Designing a nanobody against an Arm DNA-binding domain

An arginine on one of the target's strands is the landmark of this site, surrounded in the starting model by nanobody side chains that pack against it, hydrogen-bond to it and pair with its charge. The target is an Arm DNA-binding domain-containing protein from Pseudomonadota, possibly just one domain of it. All structures and binding changes here are computed, and none has been checked by measurement.

Target sequence: MSLTDTALKALKPKDASYIVSDDRGLYIEVLPSGSIVWRYRYRLDGKREKLTLGKYPALTLKNARLKRDEAAHLVALGQSPAQKKQQEKVAGAEDATVADVQTRGDTWYE

Starting nanobody: QVQLQESGGGLVQAGGSLRLSCAASGRTFSIDSMGWFRQAPGKEREFVATIWLGDGYPYYTDSVKGRFTISRDNAKNTVYLQMNSLKPDDTAVYYCAAEKYFPDDDGSYDGYDYWGQGTQVTVSS

Predicted starting complex, target first:
């Protein structure tokens, strides 16, 4: 296992986003803002997909791994966890604001 | 900028083995994955294998599973494709390719940002 709770507590933001991998596609991204985001990377039908699982520390290492395994099960069945999450978000937007889903074009990754 | 340099191609008899290498240089900290595509004469370029540089998790097209192994050496910024049990159908120009990390939210991402020049692999019967 690549990550530990001790390593997570020691993370500091840098001028650009960086990642620290766990295992089997799970990783964190540390944003310049200091936000630490759990993500899962996988391929489905030849395309790379990415799924945001939640933010550390609210989503713990243990629970992030459980969510990664749940998403991986969908991928094994040929289903896109990212598309499923997006479809659920659109359905929920009929009753609420969509402030937590924004298009963002930033120059940081260029 | 990222530059990709392939090596290891050549001529081999059916049943033989080759190991391709791809060394990345430049702004390599921004690279999310590296992998291999191939293009045989008269055919479209096809995905062969890719590896997540962060944890080494590999993906393969079905026709190469069990025969090809992708691996990485992060200290050298290099990925390898070990090709065993080669068949004439594996004859192609093999291209190294790399994907940048994108900080955007969830989604599907197509396209590779950086490409090598290609190396010829020829498998004679």
């Amino acid at each position: 296992m690549s990550l530990t709770d001790t390593a997570l507590k020691a993370l500091k933001p840098k001028d650009a986003s960086y990642i620290v991998s766990d295992d089997r596609g799970l990783y964190i991204e540390v944003l310049p803002s200091g936000s630490i985001v759990w993500r899962y990377r996988y391929r489905l039908d030849g395309k790379r997909e990415k799924l945001t699982l939640g933010k550390y520390p609210a989503l713990t290492l243990k629970n992030a791994r459980l969510k990664r395994d749940e998403a991986a099960h969908l991928v094994a069945l040929g289903q896109s966890p990212a598309q499923k999450k997006q479809q659920e978000k659109v359905a929920g937007a009929e009753d609420a604001t969509v402030a937590d889903v924004q298009t963002r074009g930033d120059t940081w990754y260029e | 900028q990222v530059q990709l340099q392939e090596s290891g191609g050549g001529l081999v008899q059916a049943g033989g083995s080759l190991r391709l290498s791809c060394a990345a240089s430049g702004r390599t900290f921004s690279i999310d994955s590296m992998g291999w595509f191939r293009q045989a004469p008269g055919k479209e370029r096809e995905f062969v294998a890719t590896i997540w540089l962060g944890d080494g998790y590999p993906y393969y097209t079905d026709s190469v599973k069990g025969r090809f192994t992708i691996s990485r050496d992060n200290a050298k910024n290099t990925v390898y494709l070990q090709m065993n049990s080669l068949k004439p159908d594996d004859t192609a120009v093999y291209y190294c390719a790399a994907e940048k990390y994108f900080p955007d939210d969830d989604g599907s991402y197509d396209g590779y940002d950086y490409w090598g020049q290609g190396t010829q692999v020829t498998v004679s019967s």

Residues are numbered sequentially along each chain, not by an antibody scheme. The landmark is target R43, in a site rich in arginine and lysine. Each round mutates the binder and compares the variant with the working design, the best one so far.

1. Problem: Gain, loss or no change from Y59Q with D110E? Solution: A predicted loss. Binder Y59, in CDR2, packs against target Y42 and R43, while D110, in CDR3, has no steady partner. The variant cannot be placed reliably on the target. Glutamine lacks the flat ring that suits an arginine neighbour, which may matter, but the pair hides each mutation's share.

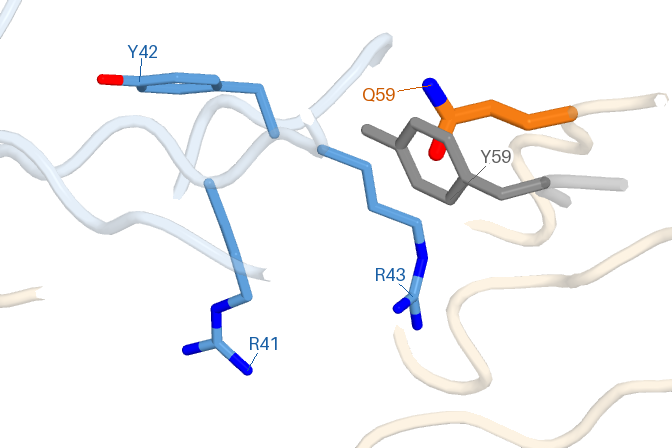
Y59Q beside target R41, Y42 and R43, with the old side chain gray, the new one orange and target residues blue, as in all close-ups. Dashes in these pictures mark polar contacts in a single prediction; the text follows the consensus of the predictions, so the two can differ.

2. Problem: Is there any binding benefit from Y59G with D106Y? Solution: None; the pair is a predicted liability. Glycine removes the ring at 59. In CDR3, D106 rests against target L51, hydrogen-bonds to T52 and forms a salt bridge with K85, a charge pairing that tyrosine cannot make. Either change could explain why no dependable complex emerges.

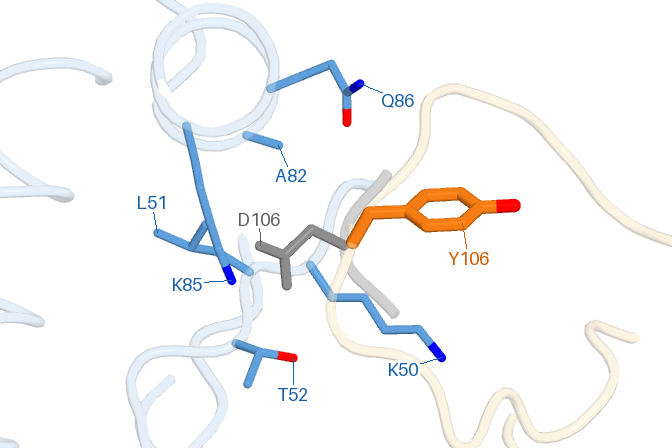
D106Y near target L51, T52 and K85.

3. Problem: Do S33L and K100M strengthen binding to the target? Solution: No, predicted binding gets weaker. S33, in CDR1, only brushes target R41 and R43, and K100, in CDR3, bonds to target R48 through its backbone. Greasy side chains may suit this charged patch poorly, though the variant's position is too uncertain to tell.

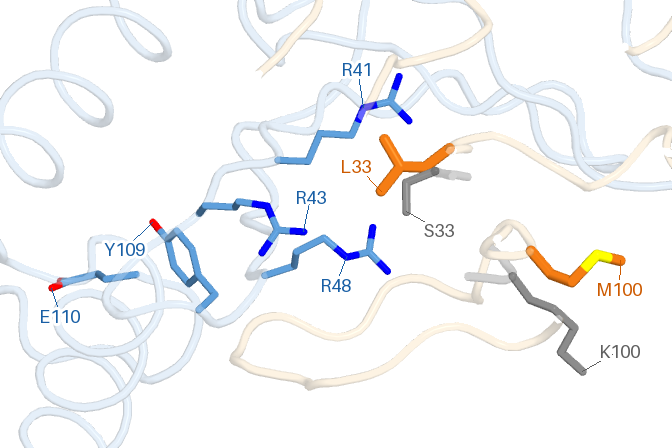
S33L and K100M with target R41, R43 and R48.

4. Problem: If the T50P and E99K variant were built, would it beat the working design? Solution: Probably not; it is predicted to fall short. T50, in CDR2, lies against target R43, and E99, in CDR3, forms salt bridges with target R43 and R48. The new binding mode is unresolved. Lysine would plausibly repel those arginines, and proline could distort the binder's backbone.

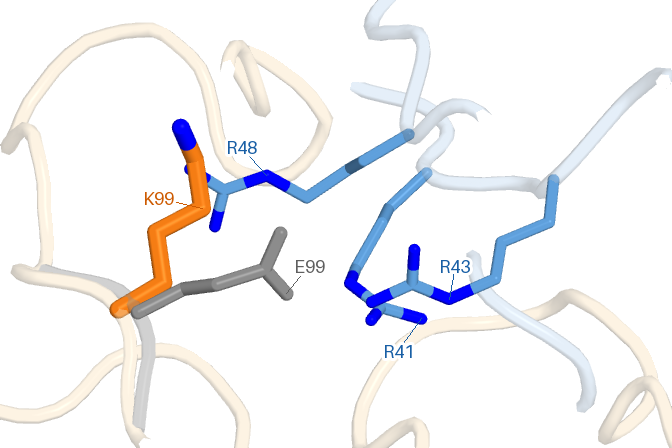
E99K, laid onto the earlier pose, beside target R41, R43 and R48.

5. Problem: Gain, loss or no change from D32S with D55N? Solution: A computed loss. D32, in CDR1, pairs with target R41 and R48, while D55, in CDR2, hydrogen-bonds to the backbone of the target loop at R24 and G25. No clear docking results. Both mutations remove negative charge, probably a drawback against such a basic surface.

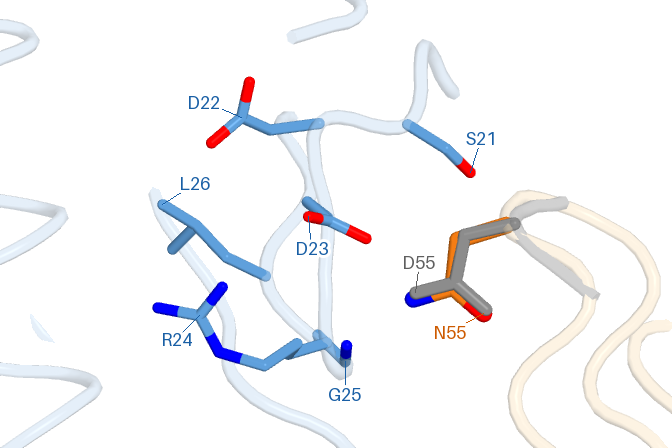
D55N, laid onto the earlier pose, near target D23, R24 and G25.

6. Problem: Is there any binding benefit from F102V with D104P? Solution: None; the modelled effect is harmful. Both CDR3 residues hydrogen-bond to target K50 through their backbones, and the variant has no trustworthy placement. Branched valine and rigid proline restrict the backbone, so they may disturb the loop shape those bonds need.

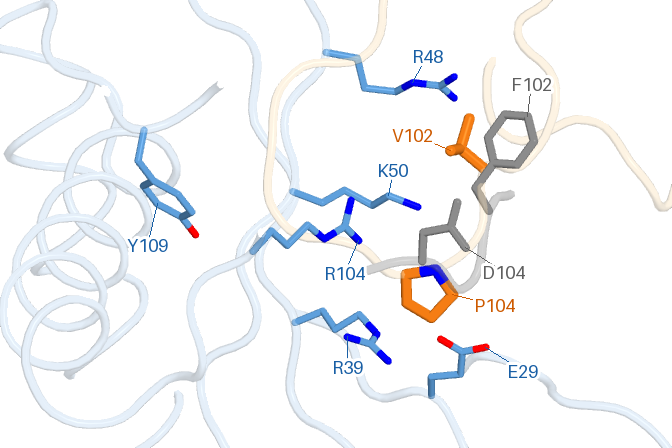
D104P and F102V near target R39, R48 and K50.

7. Problem: Do Y59A and D104K strengthen binding? Solution: No, binding is expected to weaken. Alanine gives up the ring that covers target Y42 and R43. Lysine could keep the backbone bond from 104, but brings positive charge toward target K50. The model settles on no firm arrangement, leaving both explanations open.

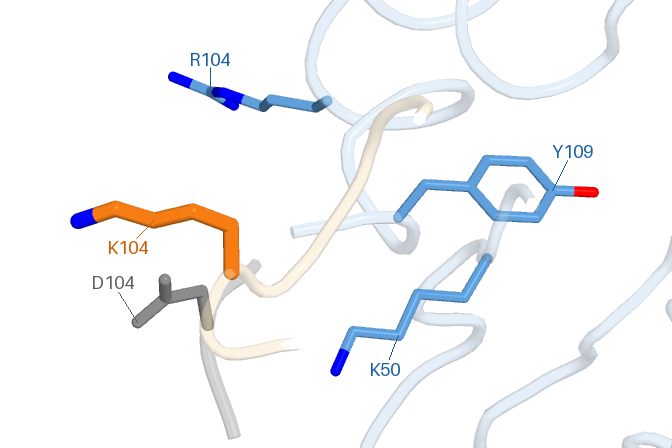
D104K beside target K50.

8. Problem: Would a variant carrying E99H and F102Y outdo the working design? Solution: Probably not; it is computed to trail. Histidine lacks the negative charge that E99 offers target R43 and R48, while tyrosine adds a hydroxyl to the ring at 102. The lost charge seems the likelier cause, but the complex is too poorly defined to confirm it.

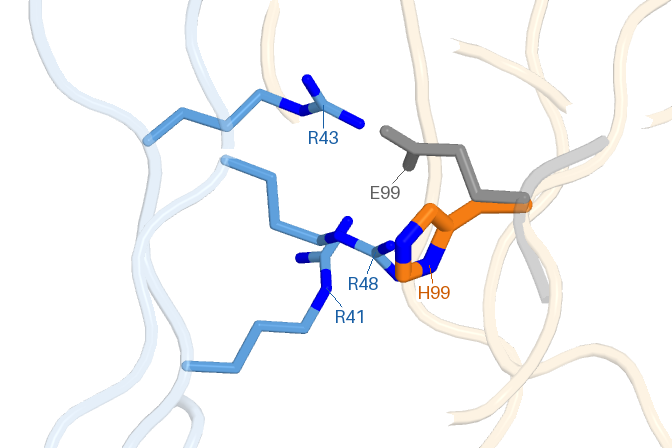
E99H, laid onto the earlier pose, with target R41, R43 and R48.

9. Problem: Gain, loss or no change from Y101R with D110E? Solution: A predicted gain, and both mutations are carried forward. Y101, in CDR3, packs on target I19, Y27 and E29 and hydrogen-bonds to E29 and R39, whereas arginine only grazes target S17, I19 and R48. The longer E110 reaches a salt bridge with target K47. Binder S33 gains a hydrogen bond to target R43, and D55 replaces D32 as the charge partner of target R41. These additions may outweigh the lost tyrosine contacts, but neither mutation can take sole credit.

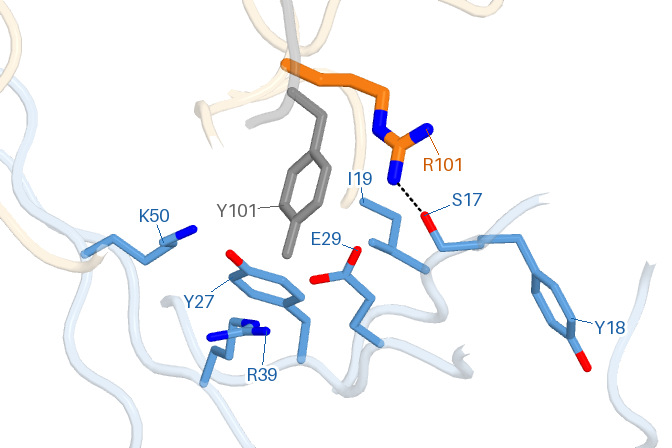
Y101R among target S17, I19, Y27 and E29.

10. Problem: Is there any binding benefit from R101K with F102S? Solution: None; a setback is predicted. Lysine keeps the charge at the lightly engaged position 101. F102, however, now packs against target R41, R48, E49 and K50, and serine is probably too small to fill that space. The variant's location on the target stays uncertain.

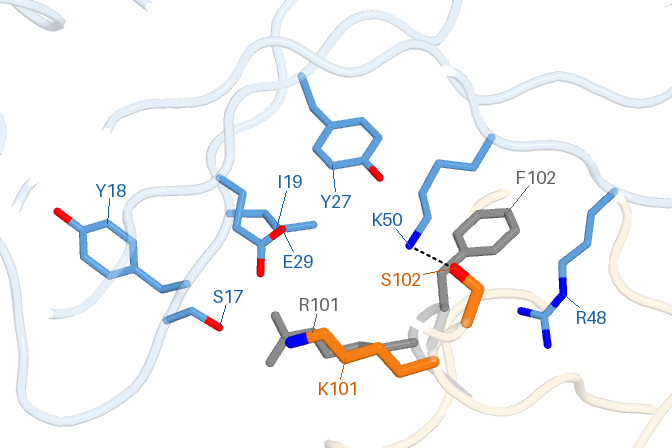
F102S and R101K near target I19, R48 and K50.

11. Problem: Do R101Y and Y109R strengthen binding? Solution: Yes, predicted binding strengthens, and the working design adopts both. The restored Y101 packs on target Y27 and hydrogen-bonds to K50. R109, in CDR3, keeps the backbone-to-backbone bond with target R48. Binder F102 sheds some packing but regains its backbone bond to target K50, and D105 pairs with target R39. Better seating at 101 may help, although the two mutations are not separated.

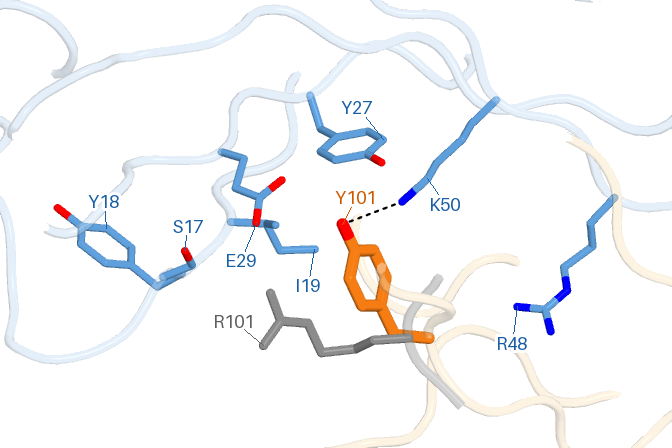
R101Y among target I19, Y27, E29 and K50.

12. Problem: If built, would the Y59F variant bind better than the working design? Solution: Probably not; it is predicted to fall far short. Here Y59 packs on target R43 and hydrogen-bonds to its backbone. Phenylalanine removes only the hydroxyl, yet the model can no longer dock the binder convincingly. This single mutation suggests that a ring alone is not enough.

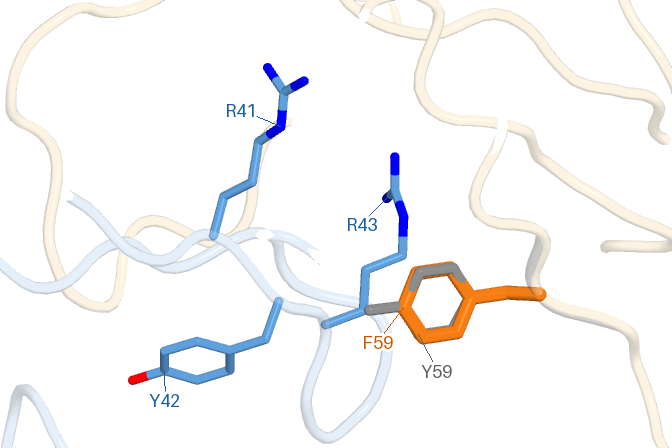
Y59F, laid onto the earlier pose, beside target Y42 and R43.

13. Problem: Gain, loss or no change from E110D with Y112M? Solution: A modelled gain, so both are kept. Position 110 leans on target K47 before and after, and position 112, in CDR3, stays at the fringe of target R43. Elsewhere, binder T50 gains a hydrogen bond to target R43 and Y59 packs on target Y42, while D105 loses its salt bridge. The benefit may be indirect, since contacts at the mutated sites do not explain it.

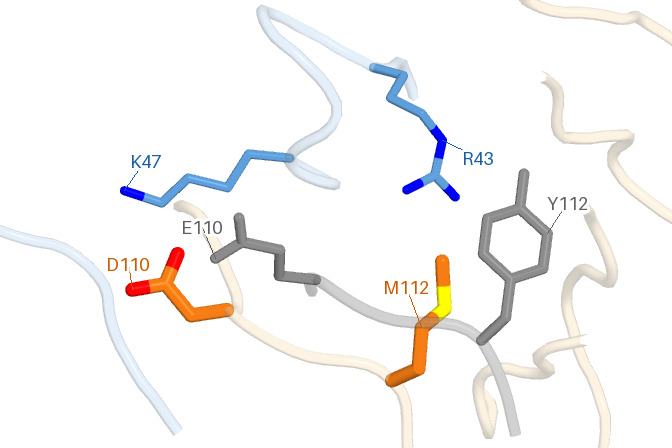
E110D and Y112M with target R43 and K47.

14. Problem: Is there any binding benefit from G54K with G107E? Solution: None; the predicted penalty is large. G54, in CDR2, sits at the edge of target S21 and R41, and G107, in CDR3, bonds backbone to backbone with target K50. No credible complex is found. Either spot may need glycine's small size or flexibility, and lysine also adds positive charge near target R41.

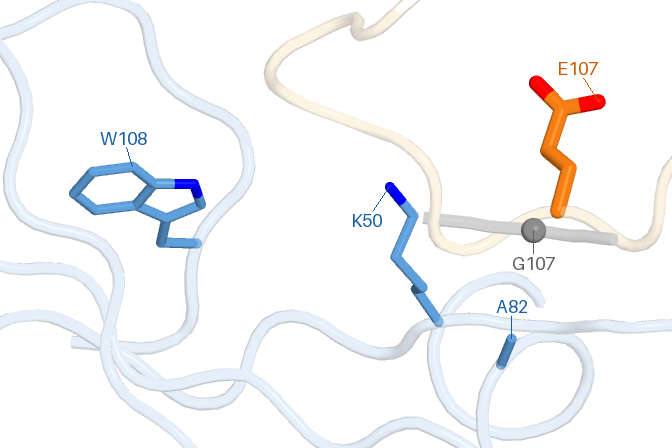
G107E near target K50 and A82.

15. Problem: Does Y59Q alone strengthen binding? Solution: No, computed binding gets much weaker. Tyrosine lies firmly against target Y42 and R43, but glutamine hardly reaches them. Read with round 12, this suggests that a polar tip and a ring are each insufficient, and that the position needs the whole tyrosine.

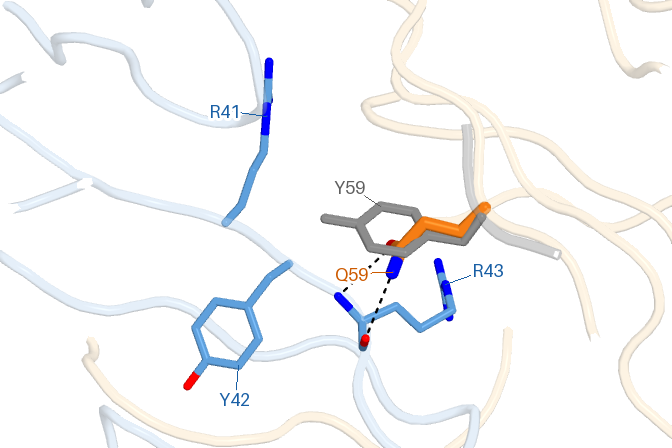
Y59Q beside target R41, Y42 and R43.

16. Problem: Would the F102H variant, if made, beat the working design? Solution: Most likely yes, by the prediction, and H102 is carried forward. Histidine keeps the backbone bond to target K50 but gives up phenylalanine's packing on R48 and K50. Binder R109 now packs on target R48, while D32 and K100 lose their bonds to it. A compact polar ring may suit these charged surroundings, though the contacts do not clearly account for the gain.

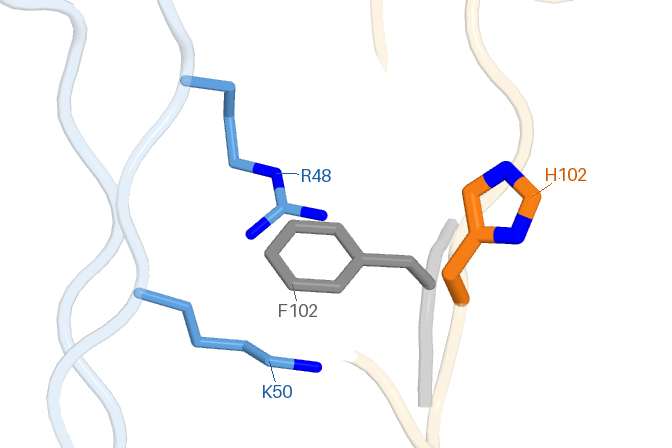
F102H beside target R48 and K50.

17. Problem: Gain, loss or no change from Y101R with D110Y? Solution: A large predicted loss. Y101 covers target I19, Y27 and E29 and hydrogen-bonds to the latter two, while D110 rests on target K47. The variant finds no reliable fit. Y101R was part of a gain in round 9, so its cost may depend on context, or removing the acid beside target K47 may be responsible.

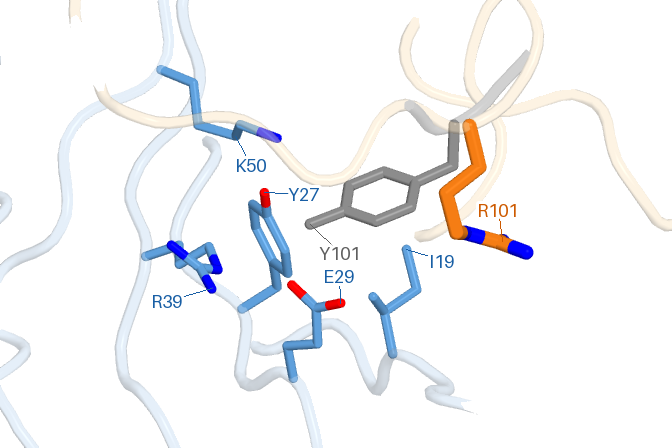
Y101R, laid onto the earlier pose, near target I19, Y27 and E29.

18. Problem: Is there any binding benefit from W52Y with D110E? Solution: None; predicted binding declines. W52, in CDR2, packs on target R41, Y42 and R48. The variant docks differently, with Y52 skimming target T52, Q86 and K89, and E110 leaving target K47 for the like-charged E88. Since earlier working designs accommodate E110, losing the broad tryptophan ring is the likelier cause.

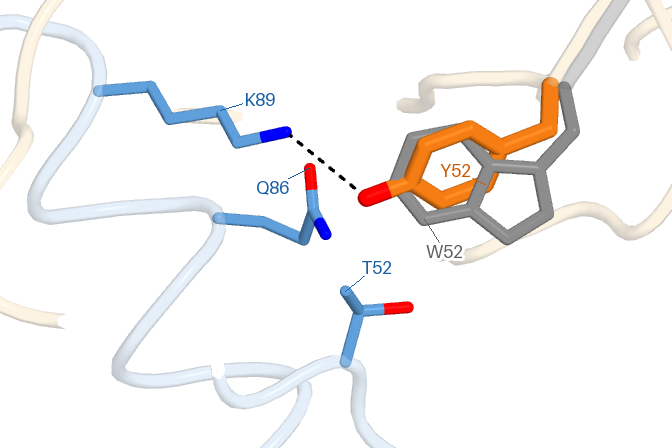
W52Y, with the old binder laid onto the new pose, near target T52, Q86 and K89.

19. Problem: Do Y57R and D105S strengthen binding? Solution: No, modelled binding is far weaker. Position 57, in CDR2, still packs on target R24, and position 105, in CDR3, still makes only glancing contact with target K50. Nearby, binder D32 and D55 lose packing, though D32 regains a salt bridge to target R48. These shifts hardly explain so large a drop, but adding a base and removing an acid may both be unwelcome on a positive surface.

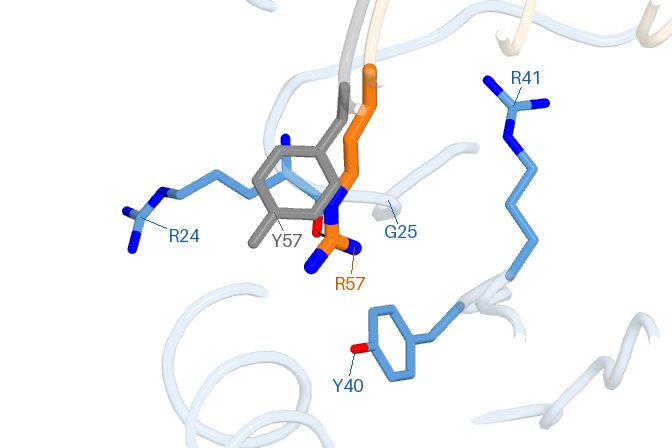
Y57R near target R24, G25 and R41.

The best design overall is the one from round 16, which differs from the start by F102H, Y109R and Y112M. It is predicted to bind far better, and its interface is modelled with confidence.

Final nanobody: QVQLQESGGGLVQAGGSLRLSCAASGRTFSIDSMGWFRQAPGKEREFVATIWLGDGYPYYTDSVKGRFTISRDNAKNTVYLQMNSLKPDDTAVYYCAAEKYHPDDDGSRDGMDYWGQGTQVTVSS

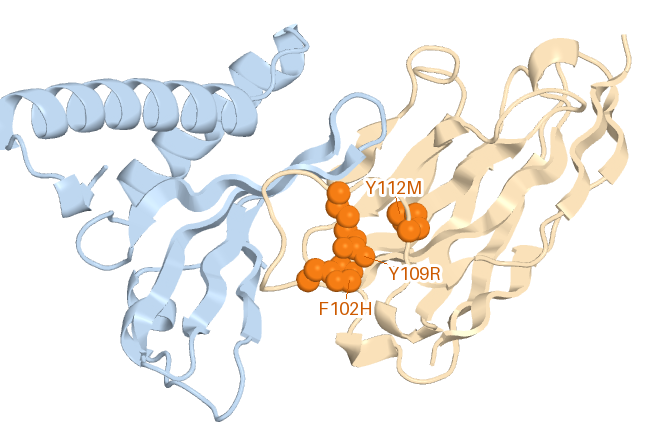
The final complex, with the target pale blue, the binder pale orange and side chains that differ from the start as orange spheres.

The predictions favor a binder that meets this target's arginines with rings and acids. The clearest preference is for tyrosine at binder 59, against target Y42 and R43, and for histidine over phenylalanine at 102. Paired mutations give less direct support for W52 against target R41, Y42 and R48, Y57 against target R24, and Y101 over target I19, Y27 and E29.

Among the binder's acids, the models favor keeping D32 by target R41, E99 by target R43 and R48, D55 at the target's R24 and G25 loop, and aspartate or glutamate at 110 by target K47. Binder T50 adds a hydrogen bond to target R43. CDR3 holds target R48 and K50 through the backbone at 102, 107 and 109, with glycine retained at 107.

The predictions argue against shrinking the contact rings at 52 and 59, neutralizing the acids, putting proline at contact positions or replacing the interface glycines with long side chains. Added positive charge usually accompanies a predicted loss, but R109, which keeps its backbone bond and packs on target R48 despite their like charges, suggests that each position must be judged in its own setting.